# Interface replacements in a minibinder against a cyanobacterial lipoprotein

A tyrosine, flanked by arginine and glutamine, presents its aromatic ring from a β-strand of the target, a lipoprotein from Cyanobacteriota. The sequence shown may represent a single domain.

Target sequence: MEPDSLPTEVILTYPRRSLGKINLDWTPQPGNYLNLEGQTYAVLERSHRYQYKLGGYQLQKIALYVQSAPNTADRSLYNGRWVVGDATCQFNAHSEIMRCAVNPDGPCDRCRHYEPSAAAG

Starting 71-residue minibinder: SPENWKPLEIIIFYPSGVREVIYRQYDPDNEEAVPEAIRRLLIELGIDPRLLDMQPELFLGGSMRVLLTVN

All structures and binding effects described here are computed rather than measured. Each trial is compared with the baseline, the best design up to that point.

## Trial 1: R50V and D53I

Where R50V and D53I are made, predicted affinity slips, and the baseline stands. Binder position 50 lies in a loop and position 53 in the third strand. Neither holds a steady target contact before or after, so the contacts do not explain the decline.

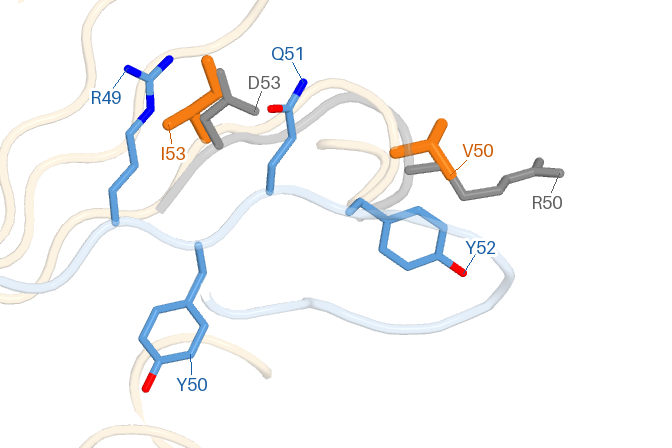
D53I and R50V near target Arg49, Tyr50, Gln51 and Tyr52, with old side chains in gray, new ones in orange and target residues in blue. Here and below, any dashes link polar atoms that lie close in one sampled model; only those that persist from model to model count as bonds in the text.

## Trial 2: R50G and L60F

Engineered into the baseline, R50G and L60F roughly preserve modelled binding. Neither loop position engages the target consistently, whether a side chain is removed or a ring added. The pair is not carried forward.

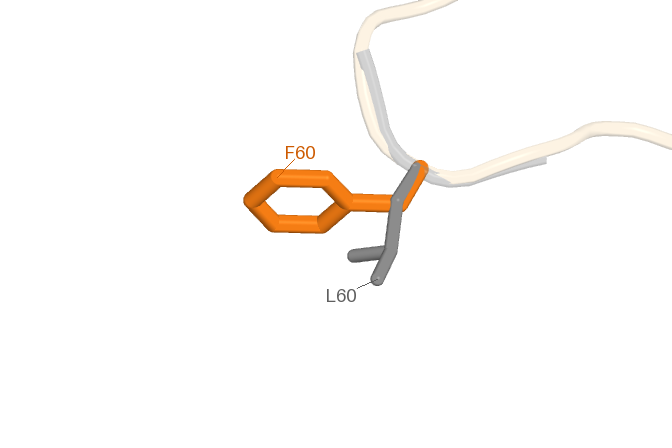
L60F, with the old binder laid onto the new pose and no target residue close enough to draw.

## Trial 3: P56T and L58M

The P56T/L58M variant shows far better predicted binding and becomes the baseline. Both third-strand positions previously lacked stable contacts. Binder Thr56 now pairs its backbone with target His48, forms a backbone hydrogen bond to Ser47 and rests against Tyr50. Binder Met58 pairs with target Arg46 and covers Pro30, while binder Pro49, Gln55 and Glu57 also gain contacts.

Proline has no amide hydrogen to donate, so its removal plausibly permits strand pairing, although neither replacement is tested alone.

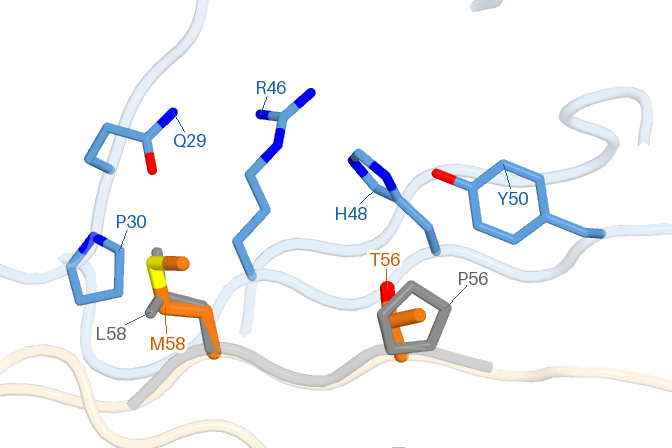
P56T and L58M with target Gln29, Pro30, Arg46, His48 and Tyr50.

## Trial 4: R50V and T56Y

With R50V and T56Y, predicted affinity falls sharply, and both are discarded. Binder Val50 still meets target Tyr52, but binder Tyr56 loses the hydrogen bond to target Ser47. Packing also shifts at binder positions 54, 57 and 58, suggesting that the bulky ring unsettles the strand, though R50V may contribute.

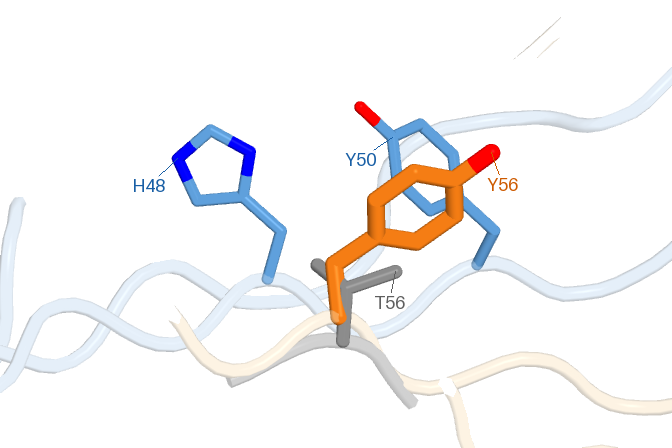
T56Y with target His48 and Tyr50.

## Trial 5: M54I and M58V

Introducing M54I and M58V leaves computed binding about the same, and the baseline stands. Both β-branched residues retain backbone pairing, with Ile54 against target Tyr50 and Tyr57, and Val58 against target Pro30. Shorter hydrophobic side chains appear adequate, although binder Thr56 loses its packing against target Tyr50.

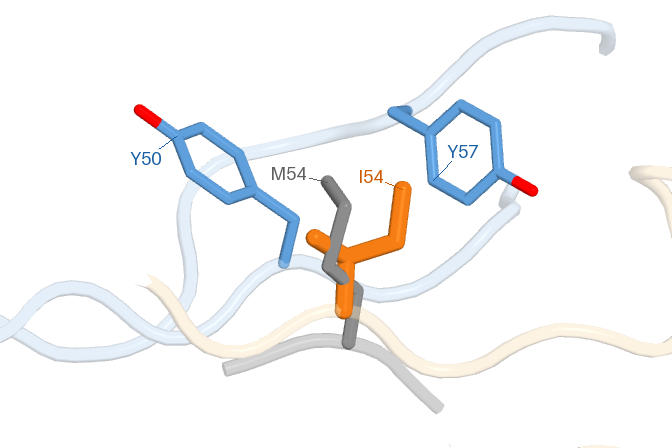
M54I with target Tyr50 and Tyr57.

## Trial 6: L52E and L60I

The L52E/L60I variant shows essentially unchanged predicted binding and is not retained. Binder Leu52 only grazes target Tyr57, whereas Glu52 packs and hydrogen bonds there as binder Pro49 lets go. Binder Ile60 gains contact with target Gly31 but loses backbone pairing with Leu44. These gains and losses may cancel.

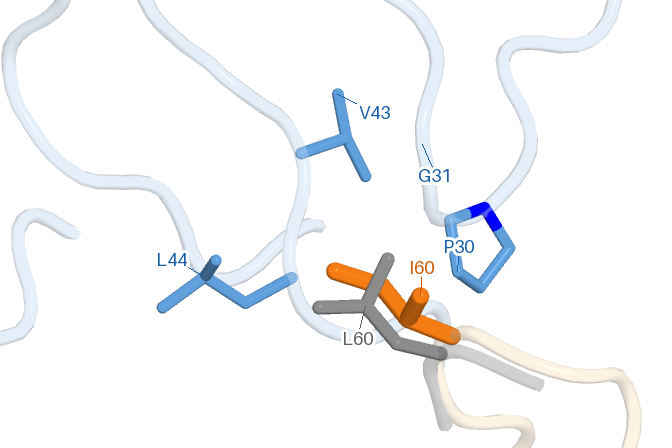
L60I with target Pro30, Gly31, Val43 and Leu44.

## Trial 7: R50L and Q55M

Where R50L and Q55M are made, expected affinity drops steeply, and the pair is rejected. The variant cannot be placed reliably on the target. In the baseline, binder Arg50 lies against target Tyr52, and binder Gln55 hydrogen bonds to target Ser47. Methionine lacks glutamine's amide, which may account for part of the loss.

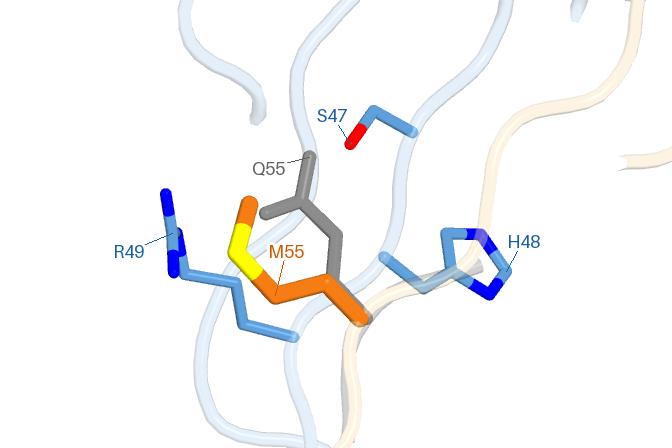
Q55M laid onto the earlier design's pose, with target Ser47, His48 and Arg49.

## Trial 8: T56E and L60P

Built into the baseline, T56E and L60P greatly loosen predicted binding and are dropped. No dependable pose emerges. Proline cannot donate a backbone hydrogen bond where binder Leu60 pairs with target Leu44, and Glu56 would bring a charge beside target Tyr50. Either could be unfavorable.

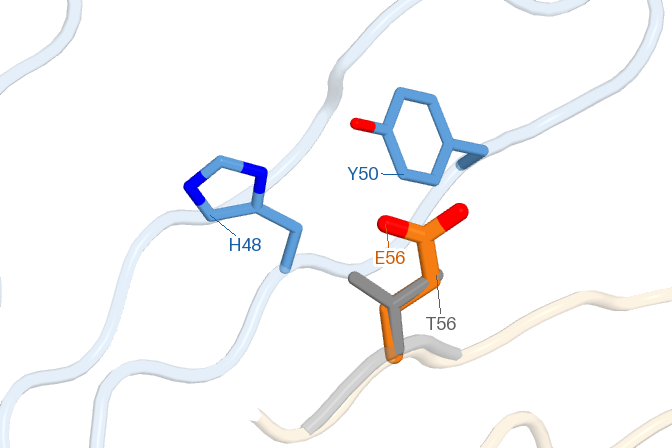
T56E laid onto the earlier design's pose, with target His48 and Tyr50.

## Trial 9: D53A and F59V

The D53A/F59V variant shows far poorer modelled binding and is set aside. Its placement is uncertain. In the baseline, binder Asp53 only brushes target Tyr50, while binder Phe59 leans on target Glu45. These modest contacts do not readily explain so large a loss.

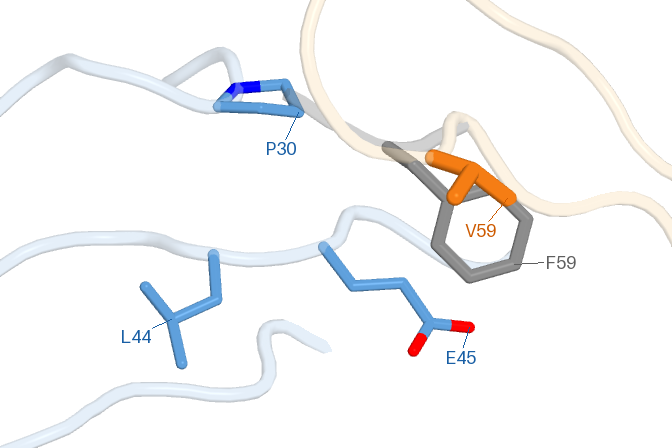
F59V laid onto the earlier design's pose, with target Pro30, Leu44 and Glu45.

## Trial 10: M54I and F59N

With M54I and F59N, predicted affinity declines, and the baseline stands. Binder Ile54 keeps methionine's contacts, but Asn59 merely skims target Pro30, Leu44 and Glu45. Because M54I is tolerated in trial 5, losing the phenyl ring's packing against target Glu45 is the likelier cause.

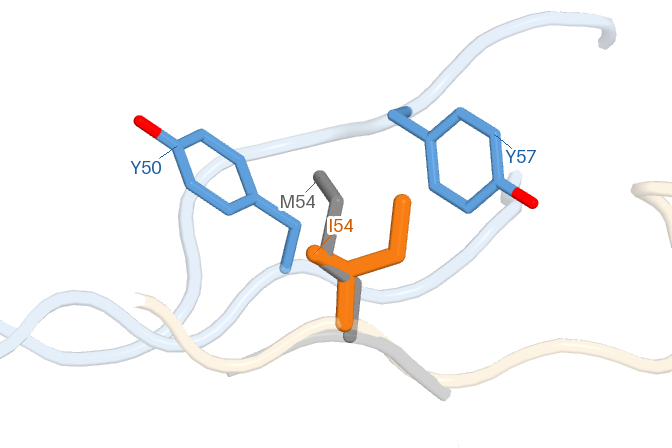
M54I with target Tyr50 and Tyr57.

## Trial 11: M54Y and E57L

Introducing M54Y and E57L greatly weakens computed binding, and neither is kept. Binder Tyr54 retains contact with target Tyr50 and Tyr57, while binder position 57 shifts from target Glu45 to Ser47. Although a like-charge pairing disappears, binder Thr56 and Leu60 each lose a backbone hydrogen bond, suggesting a poorly seated strand.

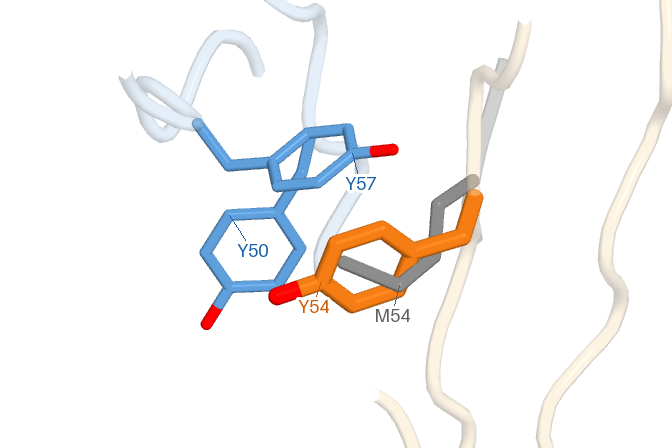
M54Y with target Tyr50 and Tyr57.

## Trial 12: R50V and D53K

The R50V/D53K variant shows much poorer predicted binding and is discarded. It shortens the binder side chain resting on target Tyr52 and reverses a charge near target Tyr50. Without a reliable pose, the cause remains unresolved.

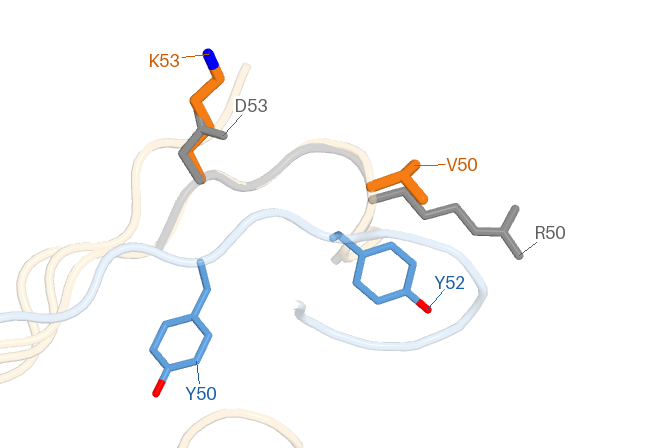
R50V and D53K laid onto the earlier design's pose, with target Tyr50 and Tyr52.

## Trial 13: Q55F and L60I

Where Q55F and L60I are made, modelled affinity slips, and the baseline stands. The binder adopts a different pose in which neither residue steadily engages the target. L60I is tolerated in trial 6, pointing tentatively to the loss of binder Gln55's contacts with target Ser47 and Arg49.

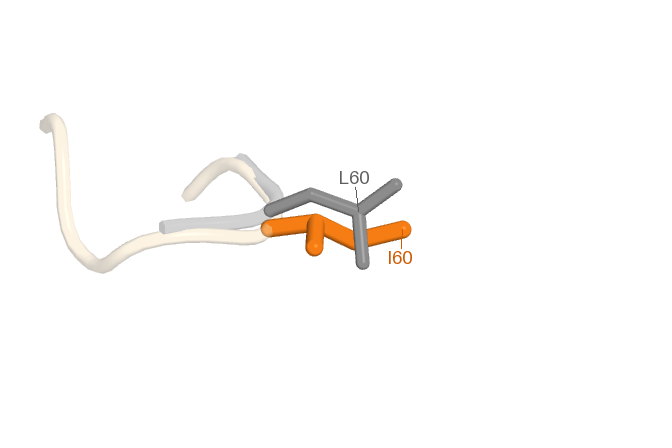
L60I, with the old binder laid onto the new pose and no target residue close enough to draw.

## Trial 14: P49F and L60I

Engineered into the baseline, P49F and L60I sharply loosen predicted binding and are rejected. Binder loop residue Phe49 keeps the backbone hydrogen bond to target Tyr57 but no longer packs against it. Binder Ile60 again loses pairing with target Leu44. Unlike in trial 6, no new contact offsets these losses, which may explain the difference.

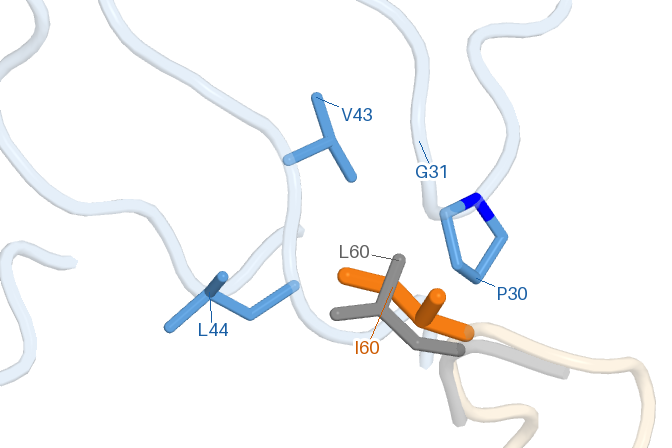
L60I with target Pro30, Gly31, Val43 and Leu44.

## Trial 15: P49I and Q55Y

The P49I/Q55Y variant shows far poorer expected binding and is not retained. No trustworthy pose is obtained. Replacing binder Pro49 may relax the loop that meets target Tyr52 and Tyr57, and tyrosine may be too large to reproduce glutamine's bond to target Ser47.

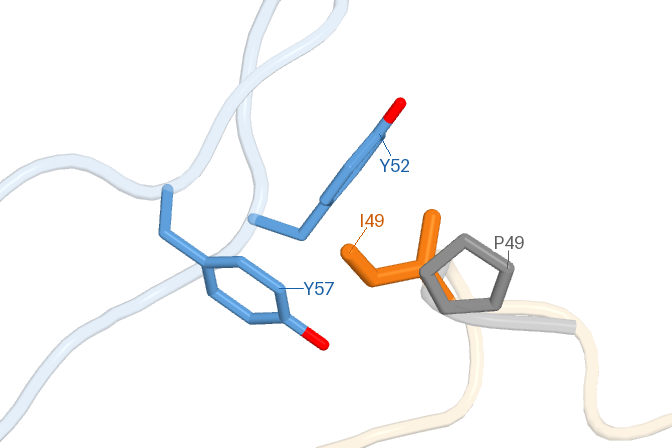
P49I laid onto the earlier design's pose, with target Tyr52 and Tyr57.

## Trial 16: M54I and M58L

With M54I and M58L, predicted affinity climbs, and this variant becomes the baseline. Both residues keep the partners of the methionines they replace, so the contacts alone do not explain the gain. Trial 5 differs only in having valine at binder position 58, which suggests that leucine's longer reach better suits target Pro30.

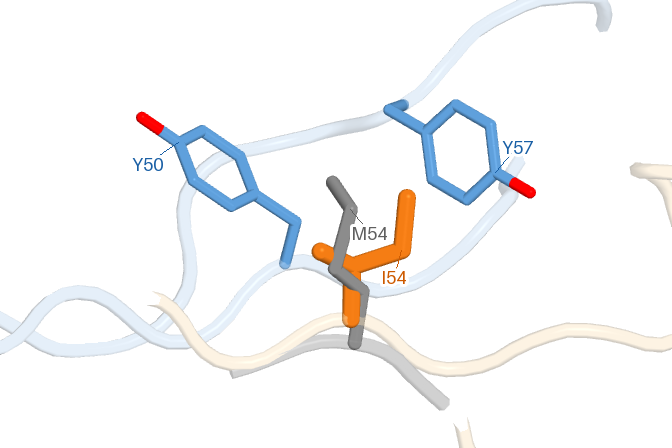
M54I with target Tyr50 and Tyr57.

## Trial 17: R50F and L58Y

Introducing R50F and L58Y weakens modelled binding, and both are dropped. Binder Phe50 still meets target Tyr52, and binder Tyr58 extends its packing to target Arg46 and His48. However, backbone hydrogen bonds to target Ser47 and Leu44 disappear, so the added bulk may compromise strand alignment.

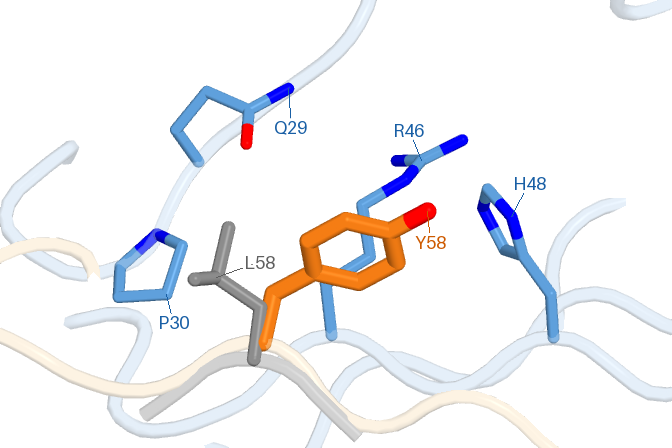
L58Y with target Gln29, Pro30, Arg46 and His48.

## Trial 18: I54L and Q55E

The I54L/Q55E variant shows poorer predicted binding, and the baseline stands. Binder Leu54 keeps isoleucine's contacts, and Glu55 turns a hydrogen bond with target Arg49 into a salt bridge. Binder Thr56, however, loses its bond to target Ser47, perhaps reflecting a distortion that outweighs the charge pairing.

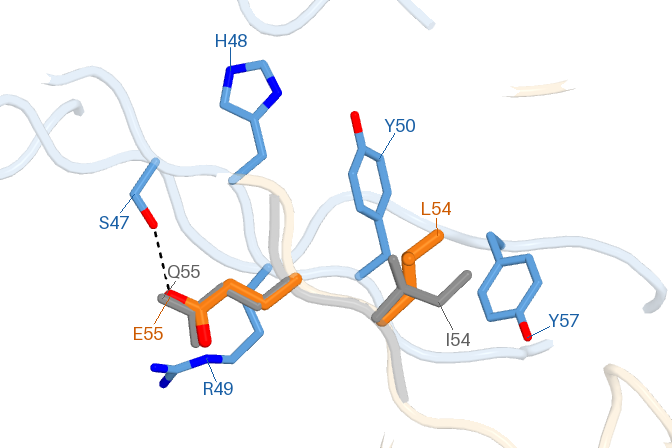
I54L and Q55E with target Ser47, His48, Arg49, Tyr50 and Tyr57.

## Trial 19: L52F and E57R

Where L52F and E57R are made, predicted affinity rises, and both are carried forward. Binder Arg57 replaces a like-charge encounter with target Glu45 by a salt bridge, while binder Phe52 keeps the backbone bond to target Tyr57. In the binder's first helix, Glu31, Pro35 and Arg39 gain contacts with target Arg46, Tyr50 and Tyr52, respectively, although binder Leu60 releases target Leu44. Charge complementarity is a plausible contributor, but neither replacement is isolated.

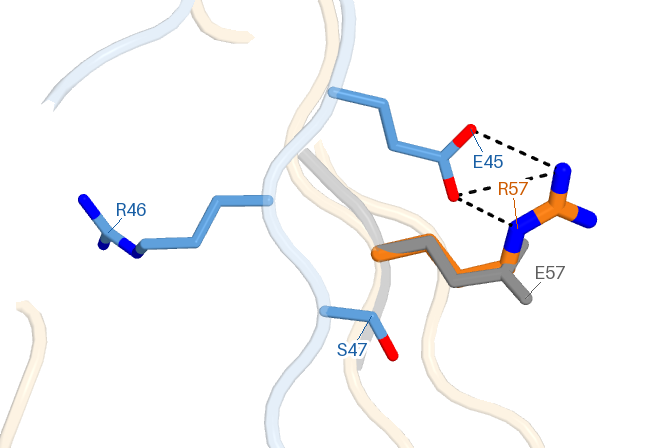
E57R with target Glu45, Arg46 and Ser47.

## The design with L52F, M54I, P56T, E57R and Leu58

The trial 19 variant is the best overall, with a confidently modelled interface and far better predicted binding than the start. Position 58 has returned to its original leucine, so the overall gain does not require L58M.

Final sequence: SPENWKPLEIIIFYPSGVREVIYRQYDPDNEEAVPEAIRRLLIELGIDPRLFDIQTRLFLGGSMRVLLTVN

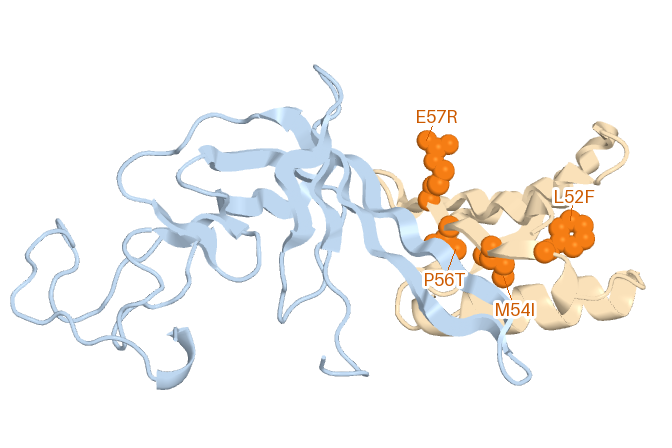
The final complex, with the target in pale blue, the binder in pale orange and side chains that differ from the start as orange spheres.

## What the target wants from a binder

The predictions favor a binder strand whose positions 54, 56 and 58 pair backbone to backbone with target Tyr50, His48 and Arg46. Moderate side chains suit these positions: isoleucine or methionine at 54, threonine at 56 and leucine at 58. Between them, the favored residues are polar, with Gln55 bonding to target Ser47 and Arg49, and Arg57 complementing target Glu45. Binder Pro49, Arg50, Phe52 and the first helix engage the target's tyrosines, while binder Phe59 and Leu60 pack at the other end of the site.

The predictions disfavor proline within the pairing strand, and variants with aromatic residues at binder positions 49, 54, 55, 56 or 58 all fare worse. So do those that replace Asp53, Gln55 or Phe59. Because the replacements come in pairs, these preferences for individual positions remain inferences.